# Redesigning a nanobody against a DUF4351 domain-containing protein

The target, a DUF4351 domain-containing protein from Moorena: MPLISRVEERAMKRALEKGFEQGFQQGLQQAFQEAVVKILQNQFESVSPELVAAINAIEDISVLKQLIDNSLESNSLEEFEQLLAQHHS

The starting nanobody, numbered sequentially along its chain: QVKLEESGGGLVQAGRSLRLSCAASEHLYSIDYMGWFRQAPGKERESVAVIAIGYDITSYADSVKGRFTISRDNAKKTLYLQMNSLKPEDTAVYYCAAFNESRGGQSSWGQGTQVTVSS

Here is the predicted structure of the unmutated complex.
């Protein structure tokens, strides 16, 4: 095993840790997307497929966290959609 | 920094259930994210179930949806994985992991617990 250099060993360890963080990140992205959709569906009778697709296209977990709060605080889908439009970046 | 210790693995017949435990060295609500991962021989480690602790939000790999349930007992500082309807394909070393985004992206792993599902 330790026929590789210490530089190569450190690079391999960083690559493995980065791969784990990316996999954890993807799972969290999915969890938050599903949560936003579920909250909206529980609060409002009709959530369009277009809105669901828009939420599922958001990859930024910080934005998704804000959308969790927005979905809990919104009194209508129109209010939520206006807030969503502000996060298009 | 967070120490994690898995337990509850073993040999079990297909169709049966098993519950894994992951004891944490800190209160769970001080941890941003936790999850269960698994690695079968000759395969890469894969995500099984993830939980955002403060939000109590979970997601599951498609291969385990409907069969596995992640849960927790905050008083015992313990995360659980209930594994029902086990299949030979679930045979793997199962790892508990924690990720603290608020602590500069720190991750922690348990040492793993072997689950072997026989036909």
């Amino acid at each position: 095993m330790p026929l590789i250099s210490r530089v190569e060993e450190r690079a391999m360890k960083r690559a493995l840790e980065k791969g784990f963080e990316q996999g954890f990140q993807q799972g969290l992205q999915q969890a938050f997307q599903e949560a936003v959709v579920k909250i909206l569906q529980n609060q409002f009778e009709s959530v369009s497929p277009e809105l669901v697709a828009a939420i599922n296209a958001i990859e930024d977990i910080s934005v998704l966290k804000q959308l969790i709060d927005n979905s809990l605080e919104s009194n209508s889908l129109e209010e939520f959609e206006q807030l969503l439009a502000q996060h298009h970046s | 920094q967070v120490k994690l210790e898995e337990s509850g693995g073993g040999l079990v017949q297909a169709g049966r259930s098993l519950r894994l435990s992951c004891a944490a060295s800190e209160h769970l609500y001080s941890i941003d994210y936790m999850g269960w991962f698994r690695q079968a021989p000759g395969k890469e480690r894969e995500s099984v179930a993830v939980i955002a602790i403060g939000y109590d939000i979970t997601s599951y790999a498609d291969s385990v949806k409907g069969r596995f349930t992640i849960s927790r007992d905050n008083a015992k500082k313990t995360l659980y994985l209930q594994m029902n309807s086990l299949k030979p394909e679930d045979t793997a070393v199962y790892y508990c992991a924690a990720f603290n985004e608020s602590r500069g992206g720190q991750s922690s792993w348990g040492q793993g617990t072997q689950v072997t599902v026989s036909s």

All structures and binding effects here are predictions from computer models, not measurements.

## Met34 to phenylalanine

With phenylalanine in place of the nanobody's Met34, in CDR1, the modelled interface improves. Both side chains only graze the target's Phe24, while the binder's Tyr33 loses contact with target Phe32, and its Tyr55 with target Ile68. These contacts don't explain the gain. This variant becomes the reference.

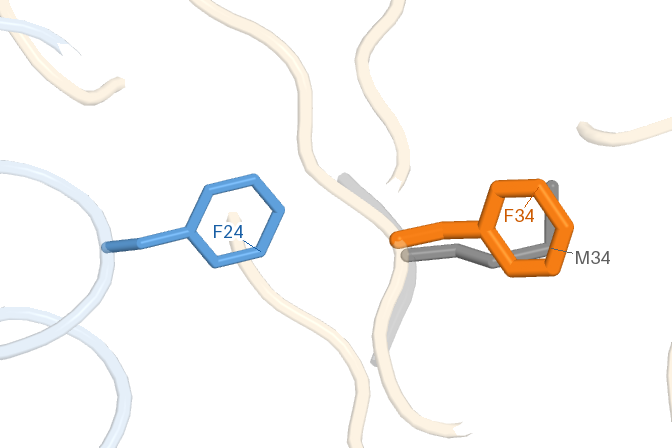
Phenylalanine in place of Met34 near target Phe24, with the old side chain gray, the new one orange and target residues blue. Here and below, any dashes link polar atoms that lie close in one sampled model; some don't hold up in repeat predictions, and the text doesn't count them.

## Tyr33 to phenylalanine, Ser59 to aspartate

Phenylalanine in place of Tyr33 and aspartate in place of Ser59 make the modelled interface deteriorate sharply, leaving no reliable pose. In the reference, Tyr33 lies against target Phe24 and Leu28 and hydrogen-bonds to target Lys65, while Ser59, in CDR2, bonds to the backbone of target Gly27. Both hydroxyls go at once, so their effects can't be separated.

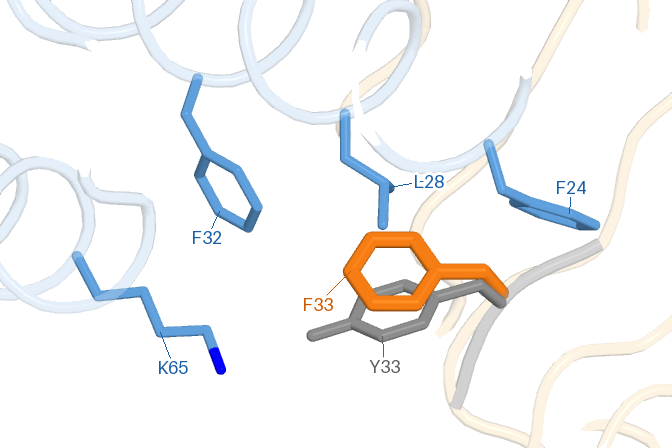
Phenylalanine in place of Tyr33, laid onto the earlier pose, with target Phe24, Leu28, Phe32 and Lys65.

## Tyr55 to phenylalanine

The modelled interface deteriorates with phenylalanine in place of Tyr55, in CDR2. Either ring rests on the target's Phe32 and Lys65. The missing hydroxyl may suit the surroundings of that charged lysine, though no specific hydrogen bond accounts for the difference.

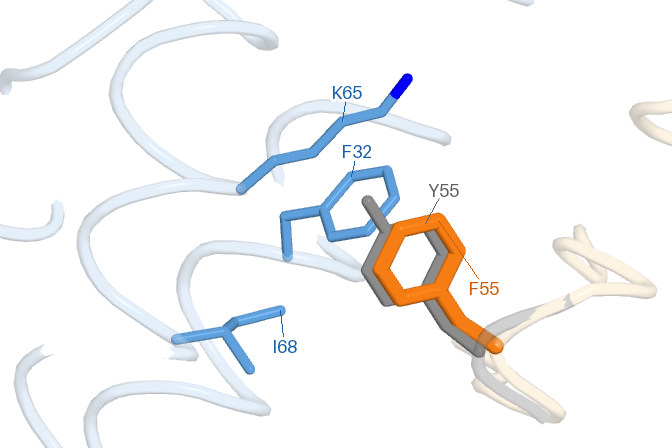
Phenylalanine in place of Tyr55, with target Phe32, Lys65 and Ile68.

## Tyr55 to phenylalanine, Gly105 to aspartate

Pairing phenylalanine in place of Tyr55 with aspartate in place of Gly105 also makes the modelled interface deteriorate. Phe55 now reaches target Ile68 as well as Phe32 and Lys65. Position 105, in CDR3, only brushes target Glu21 before and after, and an acid has little to offer another acid.

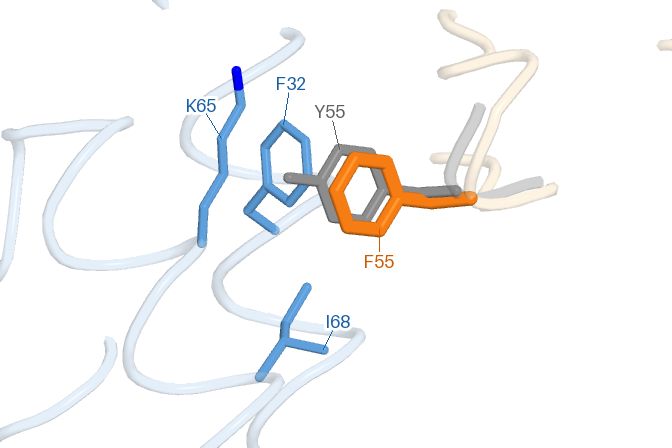
Phenylalanine in place of Tyr55, with target Phe32, Lys65 and Ile68.

## Ser59 to threonine

With threonine in place of Ser59, the modelled interface deteriorates and the pose becomes uncertain. Serine sits against target Gln30 and Ala31 while bonding to the Gly27 backbone. Threonine keeps the hydroxyl but adds a methyl group, which suggests there is little spare room this close to the target helix.

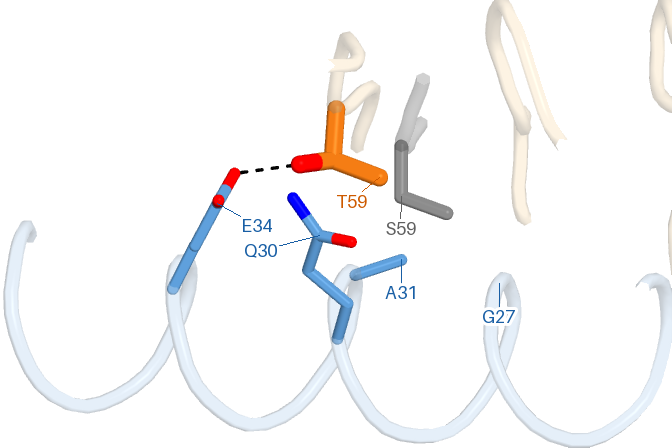
Threonine in place of Ser59, with target Gly27, Gln30, Ala31 and Glu34.

## Ile57 to tyrosine, Ser59 to asparagine, Phe99 to methionine

This variant has tyrosine in place of Ile57, asparagine in place of Ser59 and methionine in place of Phe99. The modelled interface deteriorates greatly, with no dependable pose. Ile57 had covered target Ala31, Phe32 and Ala35, and Phe99 had leaned on target Phe24. Larger residues at 57 and 59 could crowd the helix, and position 99 loses its ring, but no single cause stands out.

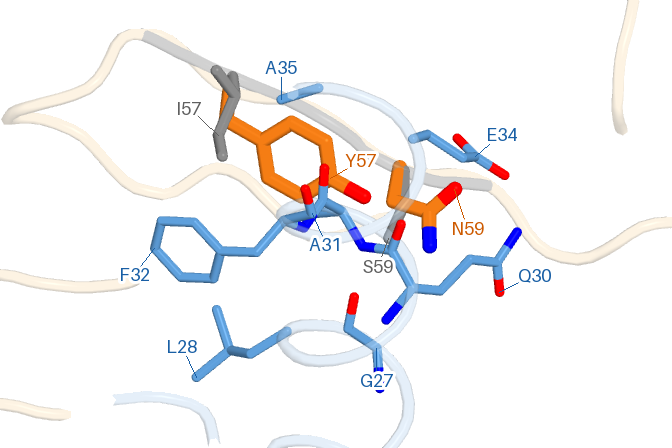
Tyrosine in place of Ile57 and asparagine in place of Ser59, laid onto the earlier pose, near target Gly27, Gln30, Ala31, Phe32 and Ala35.

## Ile57 to lysine, Ala97 to glycine

Lysine in place of Ile57, together with glycine in place of Ala97, causes the modelled interface to deteriorate severely. No trustworthy pose emerges. Lysine brings a charge to a nonpolar patch, and glycine removes the CDR3 methyl group that met target Phe20 and Phe24. Either could be costly.

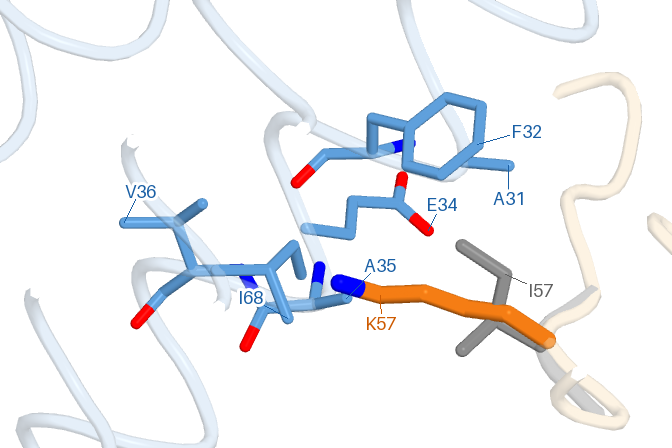
Lysine in place of Ile57, laid onto the earlier pose, near target Ala31, Phe32, Glu34 and Ala35.

## Tyr29 to aspartate, Ser107 to alanine

With aspartate in place of Tyr29 and alanine in place of Ser107, the modelled interface improves greatly. Position 29, in CDR1, has no lasting target contact in either form. Ser107, in CDR3, pressed on target Phe20, whereas alanine only skims Glu17, Phe20 and Glu21.

Nearby, the binder's framework Trp109 gains contact with target Lys13, Leu16 and Glu17. The smaller alanine may let it settle along the helix, although neither replacement is tried alone. Both enter the reference.

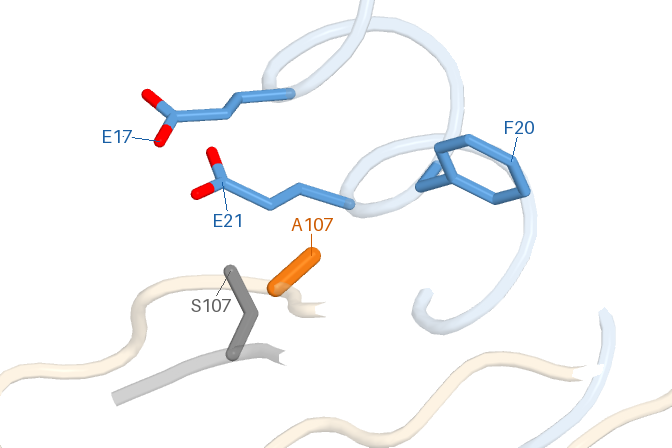
Alanine in place of Ser107, with target Glu17, Phe20 and Glu21.

## Tyr33 to asparagine

Asparagine in place of Tyr33 makes the modelled interface deteriorate sharply. It keeps the contact with target Leu28 and the hydrogen bond to target Lys65, but no longer reaches Phe24.

Elsewhere, the binder's Ser59 loses its hold on target Gly27 and Gln30, and its Phe37 leaves target Phe20. New contacts from binder Arg45 to target Gly19 and binder Phe99 to target Leu28 don't compensate. With this set of neighbours, shortening residue 33 seems to shift the whole fit.

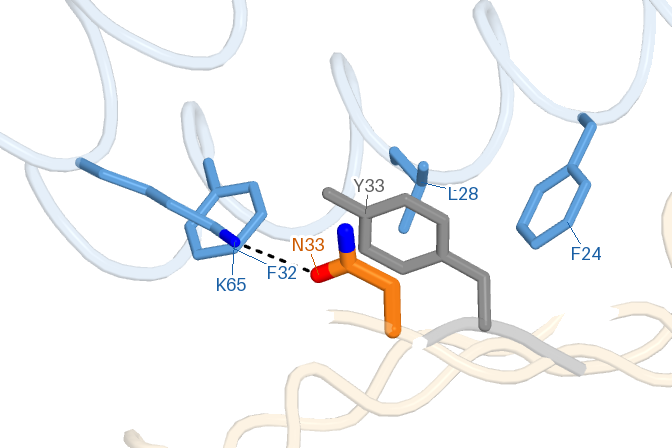
Asparagine in place of Tyr33, with target Phe24, Leu28, Phe32 and Lys65.

## Gly35 to histidine, Phe99 to tyrosine, Gln106 to methionine

The replacements are histidine in place of Gly35, tyrosine in place of Phe99 and methionine in place of Gln106. Together they make the modelled interface deteriorate greatly. Where glycine hardly met target Phe24, histidine presses on it and bonds to its backbone. Tyr99 keeps Phe24 but loses target Glu21, and position 106 stays peripheral.

Meanwhile, binder Val50, Ala97 and Trp109 lose target Phe24, Phe20 and Lys13, respectively. The added bulk may gain local contacts by pushing other residues away.

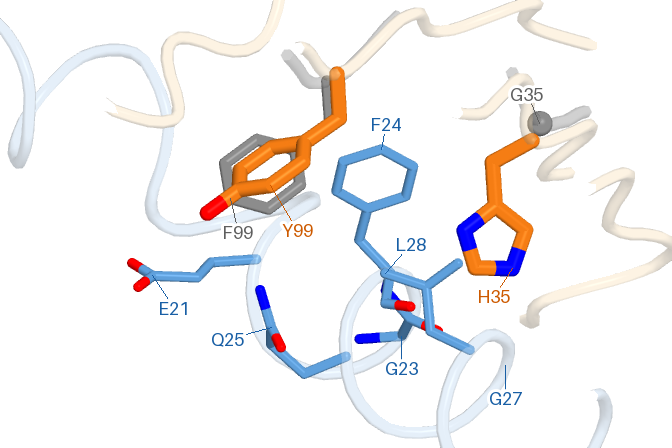
Tyrosine in place of Phe99 and histidine in place of Gly35, near target Glu21, Phe24 and Leu28.

## Gly105 to arginine, Gln106 to threonine

The modelled interface deteriorates with arginine in place of Gly105 and threonine in place of Gln106. Both original residues only brushed target Glu21. Thr106 gains a backbone hydrogen bond to it, but Arg105 forms no salt bridge despite its opposite charge. The contacts leave the decline unexplained.

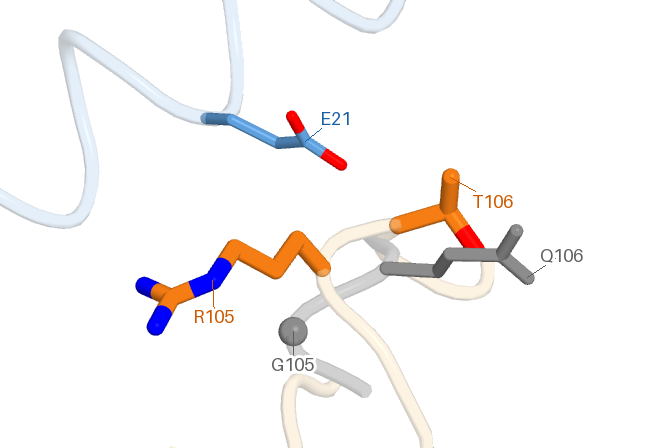
Threonine in place of Gln106 and arginine in place of Gly105, with target Glu21.

## Tyr33 to asparagine, Tyr55 to phenylalanine

Combine asparagine in place of Tyr33 with phenylalanine in place of Tyr55, and the modelled interface deteriorates severely, without a reliable pose. The two tyrosines had covered target Phe24, Leu28 and Phe32, and both met target Lys65. Each replacement was unfavorable alone, and neither rescues the other.

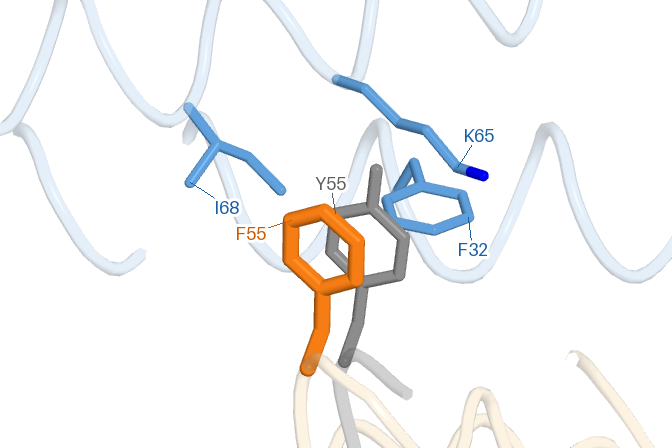
Phenylalanine in place of Tyr55, with target Phe32, Lys65 and Ile68.

## Tyr33 to asparagine, Ile57 to valine, Thr58 to serine

With asparagine in place of Tyr33, valine in place of Ile57 and serine in place of Thr58, the modelled interface improves. This time Asn33 touches both target Phe24 and Leu28, though the bond to target Lys65 is gone. Val57 preserves isoleucine's contacts with target Ala31, Phe32 and Ala35, and position 58 still just grazes Ala31 and Glu34. The binder's Ala107 gains a backbone hydrogen bond to target Glu21.

Since Asn33 alone fared badly, its effect evidently depends on one or both CDR2 changes. Perhaps shortening these side chains together lets the helix sit closer. All three carry forward into the reference.

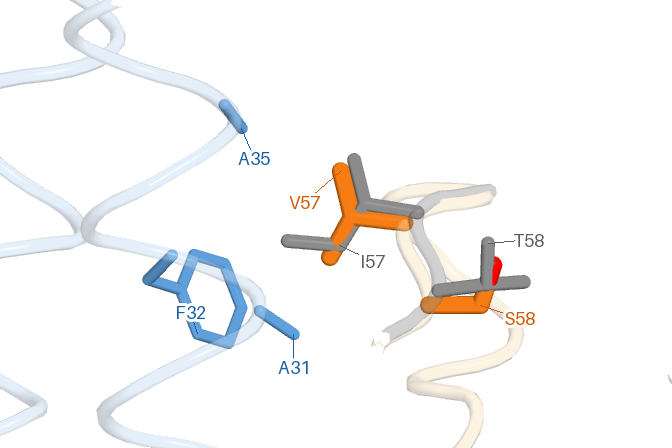
Valine in place of Ile57 and serine in place of Thr58, with target Ala31, Phe32 and Ala35.

## Tyr55 to valine

Valine in place of Tyr55 makes the modelled interface deteriorate. It still meets target Phe32 but falls short of target Lys65. Taken with the phenylalanine result, this suggests that both the reach and the polar tip of tyrosine are useful here.

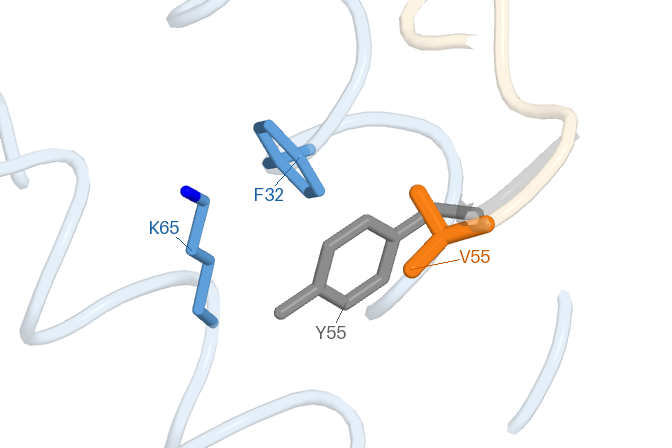
Valine in place of Tyr55, with target Phe32 and Lys65.

## Val50 to isoleucine, Tyr55 to valine, Ser58 to aspartate

Given isoleucine in place of Val50, valine in place of Tyr55 and aspartate in place of Ser58, the modelled interface deteriorates greatly and no convincing pose remains. Val50, in CDR2, had fitted against target Phe24, Gly27 and Leu28, where extra bulk may not fit. Asp58 could also repel target Glu34. Either might add to the known cost of Val55.

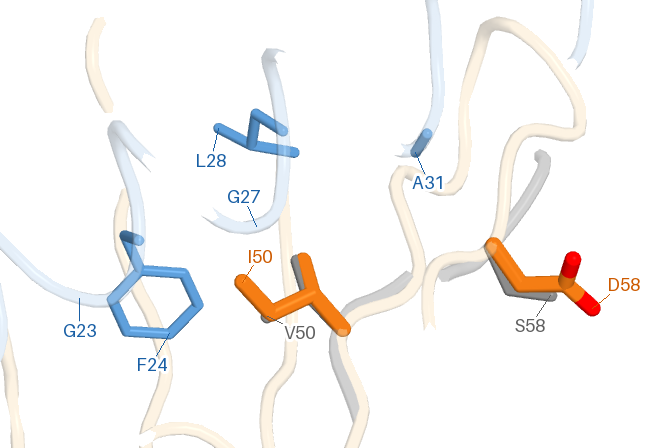
Isoleucine in place of Val50 and aspartate in place of Ser58, laid onto the earlier pose, near target Phe24, Gly27, Leu28 and Ala31.

## Asn33 to leucine, Ala107 to tyrosine

Leucine in place of Asn33 and tyrosine in place of Ala107 make the modelled interface deteriorate sharply, and the pose is unresolved. Leucine looks chemically suited to the target's Phe24 and Leu28, which asparagine touched. Tyrosine may be too large where alanine nestled against target Glu21, but the pair doesn't isolate that effect.

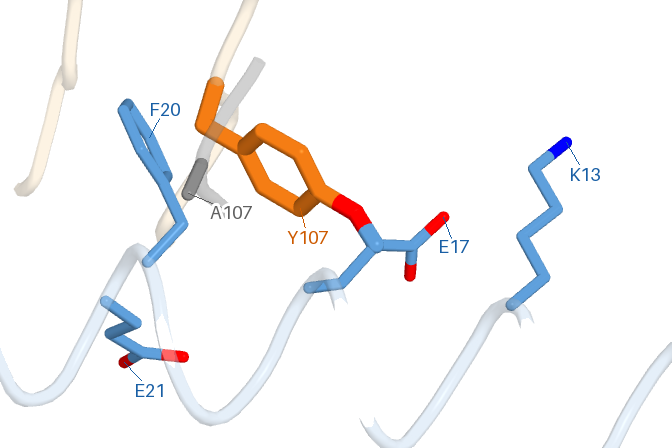
Tyrosine in place of Ala107, with target Lys13, Glu17, Phe20 and Glu21.

## Asn33 to aspartate, Phe34 to methionine, Val57 to isoleucine

With aspartate in place of Asn33, methionine in place of Phe34 and isoleucine in place of Val57, the modelled interface deteriorates greatly. Positions 33 and 34 both lose target Phe24, and Ile57 retains only target Ala35. The binder's Ser59 and Tyr60 lose their hydrogen bonds to target Gly27 and Gln30, although its Tyr55 gains target Ile68. A charge beside nonpolar Leu28 is one plausible cause of this slippage.

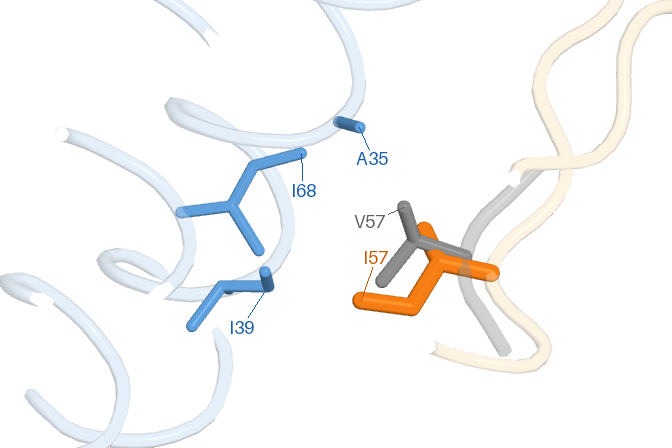
Isoleucine in place of Val57, with the old binder laid onto the new pose, near target Ala35, Ile39 and Ile68.

## Phe34 to leucine, Val57 to isoleucine

The modelled interface holds about steady with leucine in place of Phe34 and isoleucine in place of Val57. Leucine grazes target Phe24 as phenylalanine did, isoleucine keeps all of valine's partners, and binder Gln106 picks up target Glu17. Ile57 can therefore be accommodated, at least alongside Leu34. The reference is unchanged.

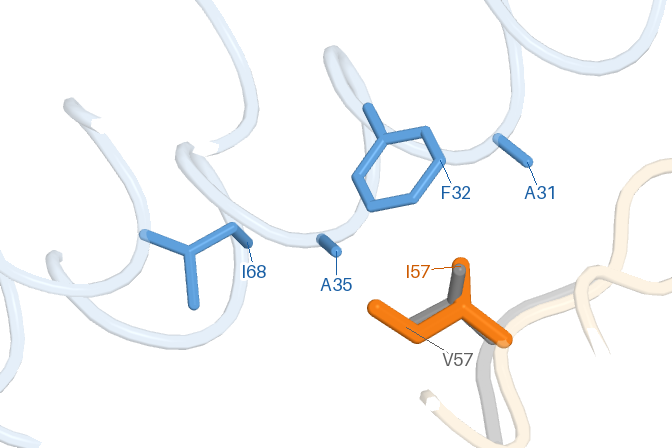
Isoleucine in place of Val57, with target Ala31, Phe32, Ala35 and Ile68.

## Phe34 to arginine, Tyr55 to arginine

Arginine in place of both Phe34 and Tyr55 makes the modelled interface deteriorate severely, with no credible pose. Position 34 hardly reached the target and usually points into a nanobody's core, where a charge is unwelcome. Arg55 would also put a positive charge where tyrosine met target Phe32 and Lys65. Either may contribute.

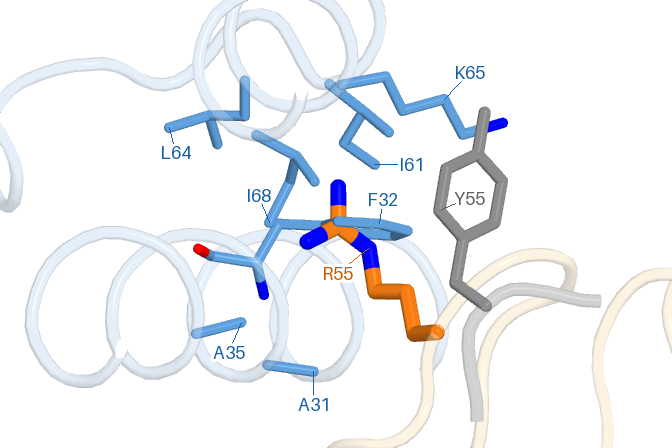
Arginine in place of Tyr55, laid onto the earlier pose, near target Phe32, Leu64, Lys65 and Ile68.

## What this target wants

The best design carries Asp29, Asn33, Phe34, Val57, Ser58 and Ala107. Its modelled interface is confidently placed and greatly improved over the start.

Its sequence: QVKLEESGGGLVQAGRSLRLSCAASEHLDSIDNFGWFRQAPGKERESVAVIAIGYDVSSYADSVKGRFTISRDNAKKTLYLQMNSLKPEDTAVYYCAAFNESRGGQASWGQGTQVTVSS

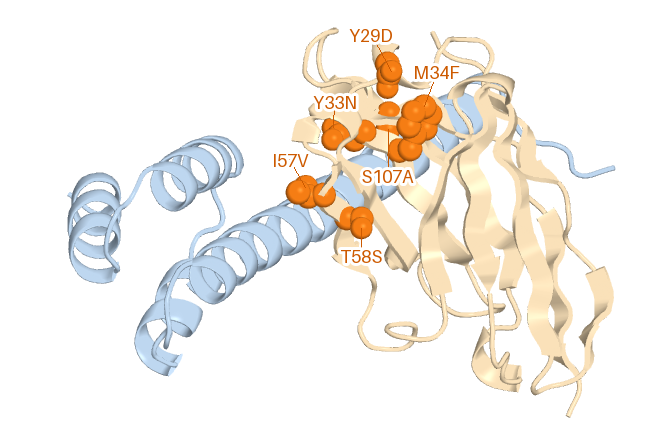
The final complex, with the target pale blue, the binder pale orange and side chains that differ from the start as orange spheres.

The predictions favor a close, largely nonpolar fit along the target's helical stripe of Phe20, Phe24, Leu28 and Phe32. The binder's Phe37, Tyr95, Phe99 and Trp109 supply aromatic rings around the Phe20 and Phe24 end, while compact Val50, Ala52 and Ala97 fill in along the stripe.

Among the other binder positions, the models favor tyrosine at 55, valine or isoleucine at 57, serine at 59 and phenylalanine or perhaps leucine at 34. Alanine at 107 helps in company with Asp29. Asparagine at 33 is favored only in combination, best seen with Val57 and Ser58.

Polar contacts complete the predicted fit. Binder Arg45, Ser59, Tyr60 and Ala107 hydrogen-bond to target Leu16, Gly27, Gln30 and Glu21, respectively. The binder's Lys65 forms a salt bridge with target Glu34, and its Glu101 with the target's own Lys65.

The predictions argue against enlarging Ser59 or replacing Tyr55. More tentatively, because these changes came in groups, they disfavor bulk at binder positions 35, 50 and 107, and charges at 33, 34 and 57.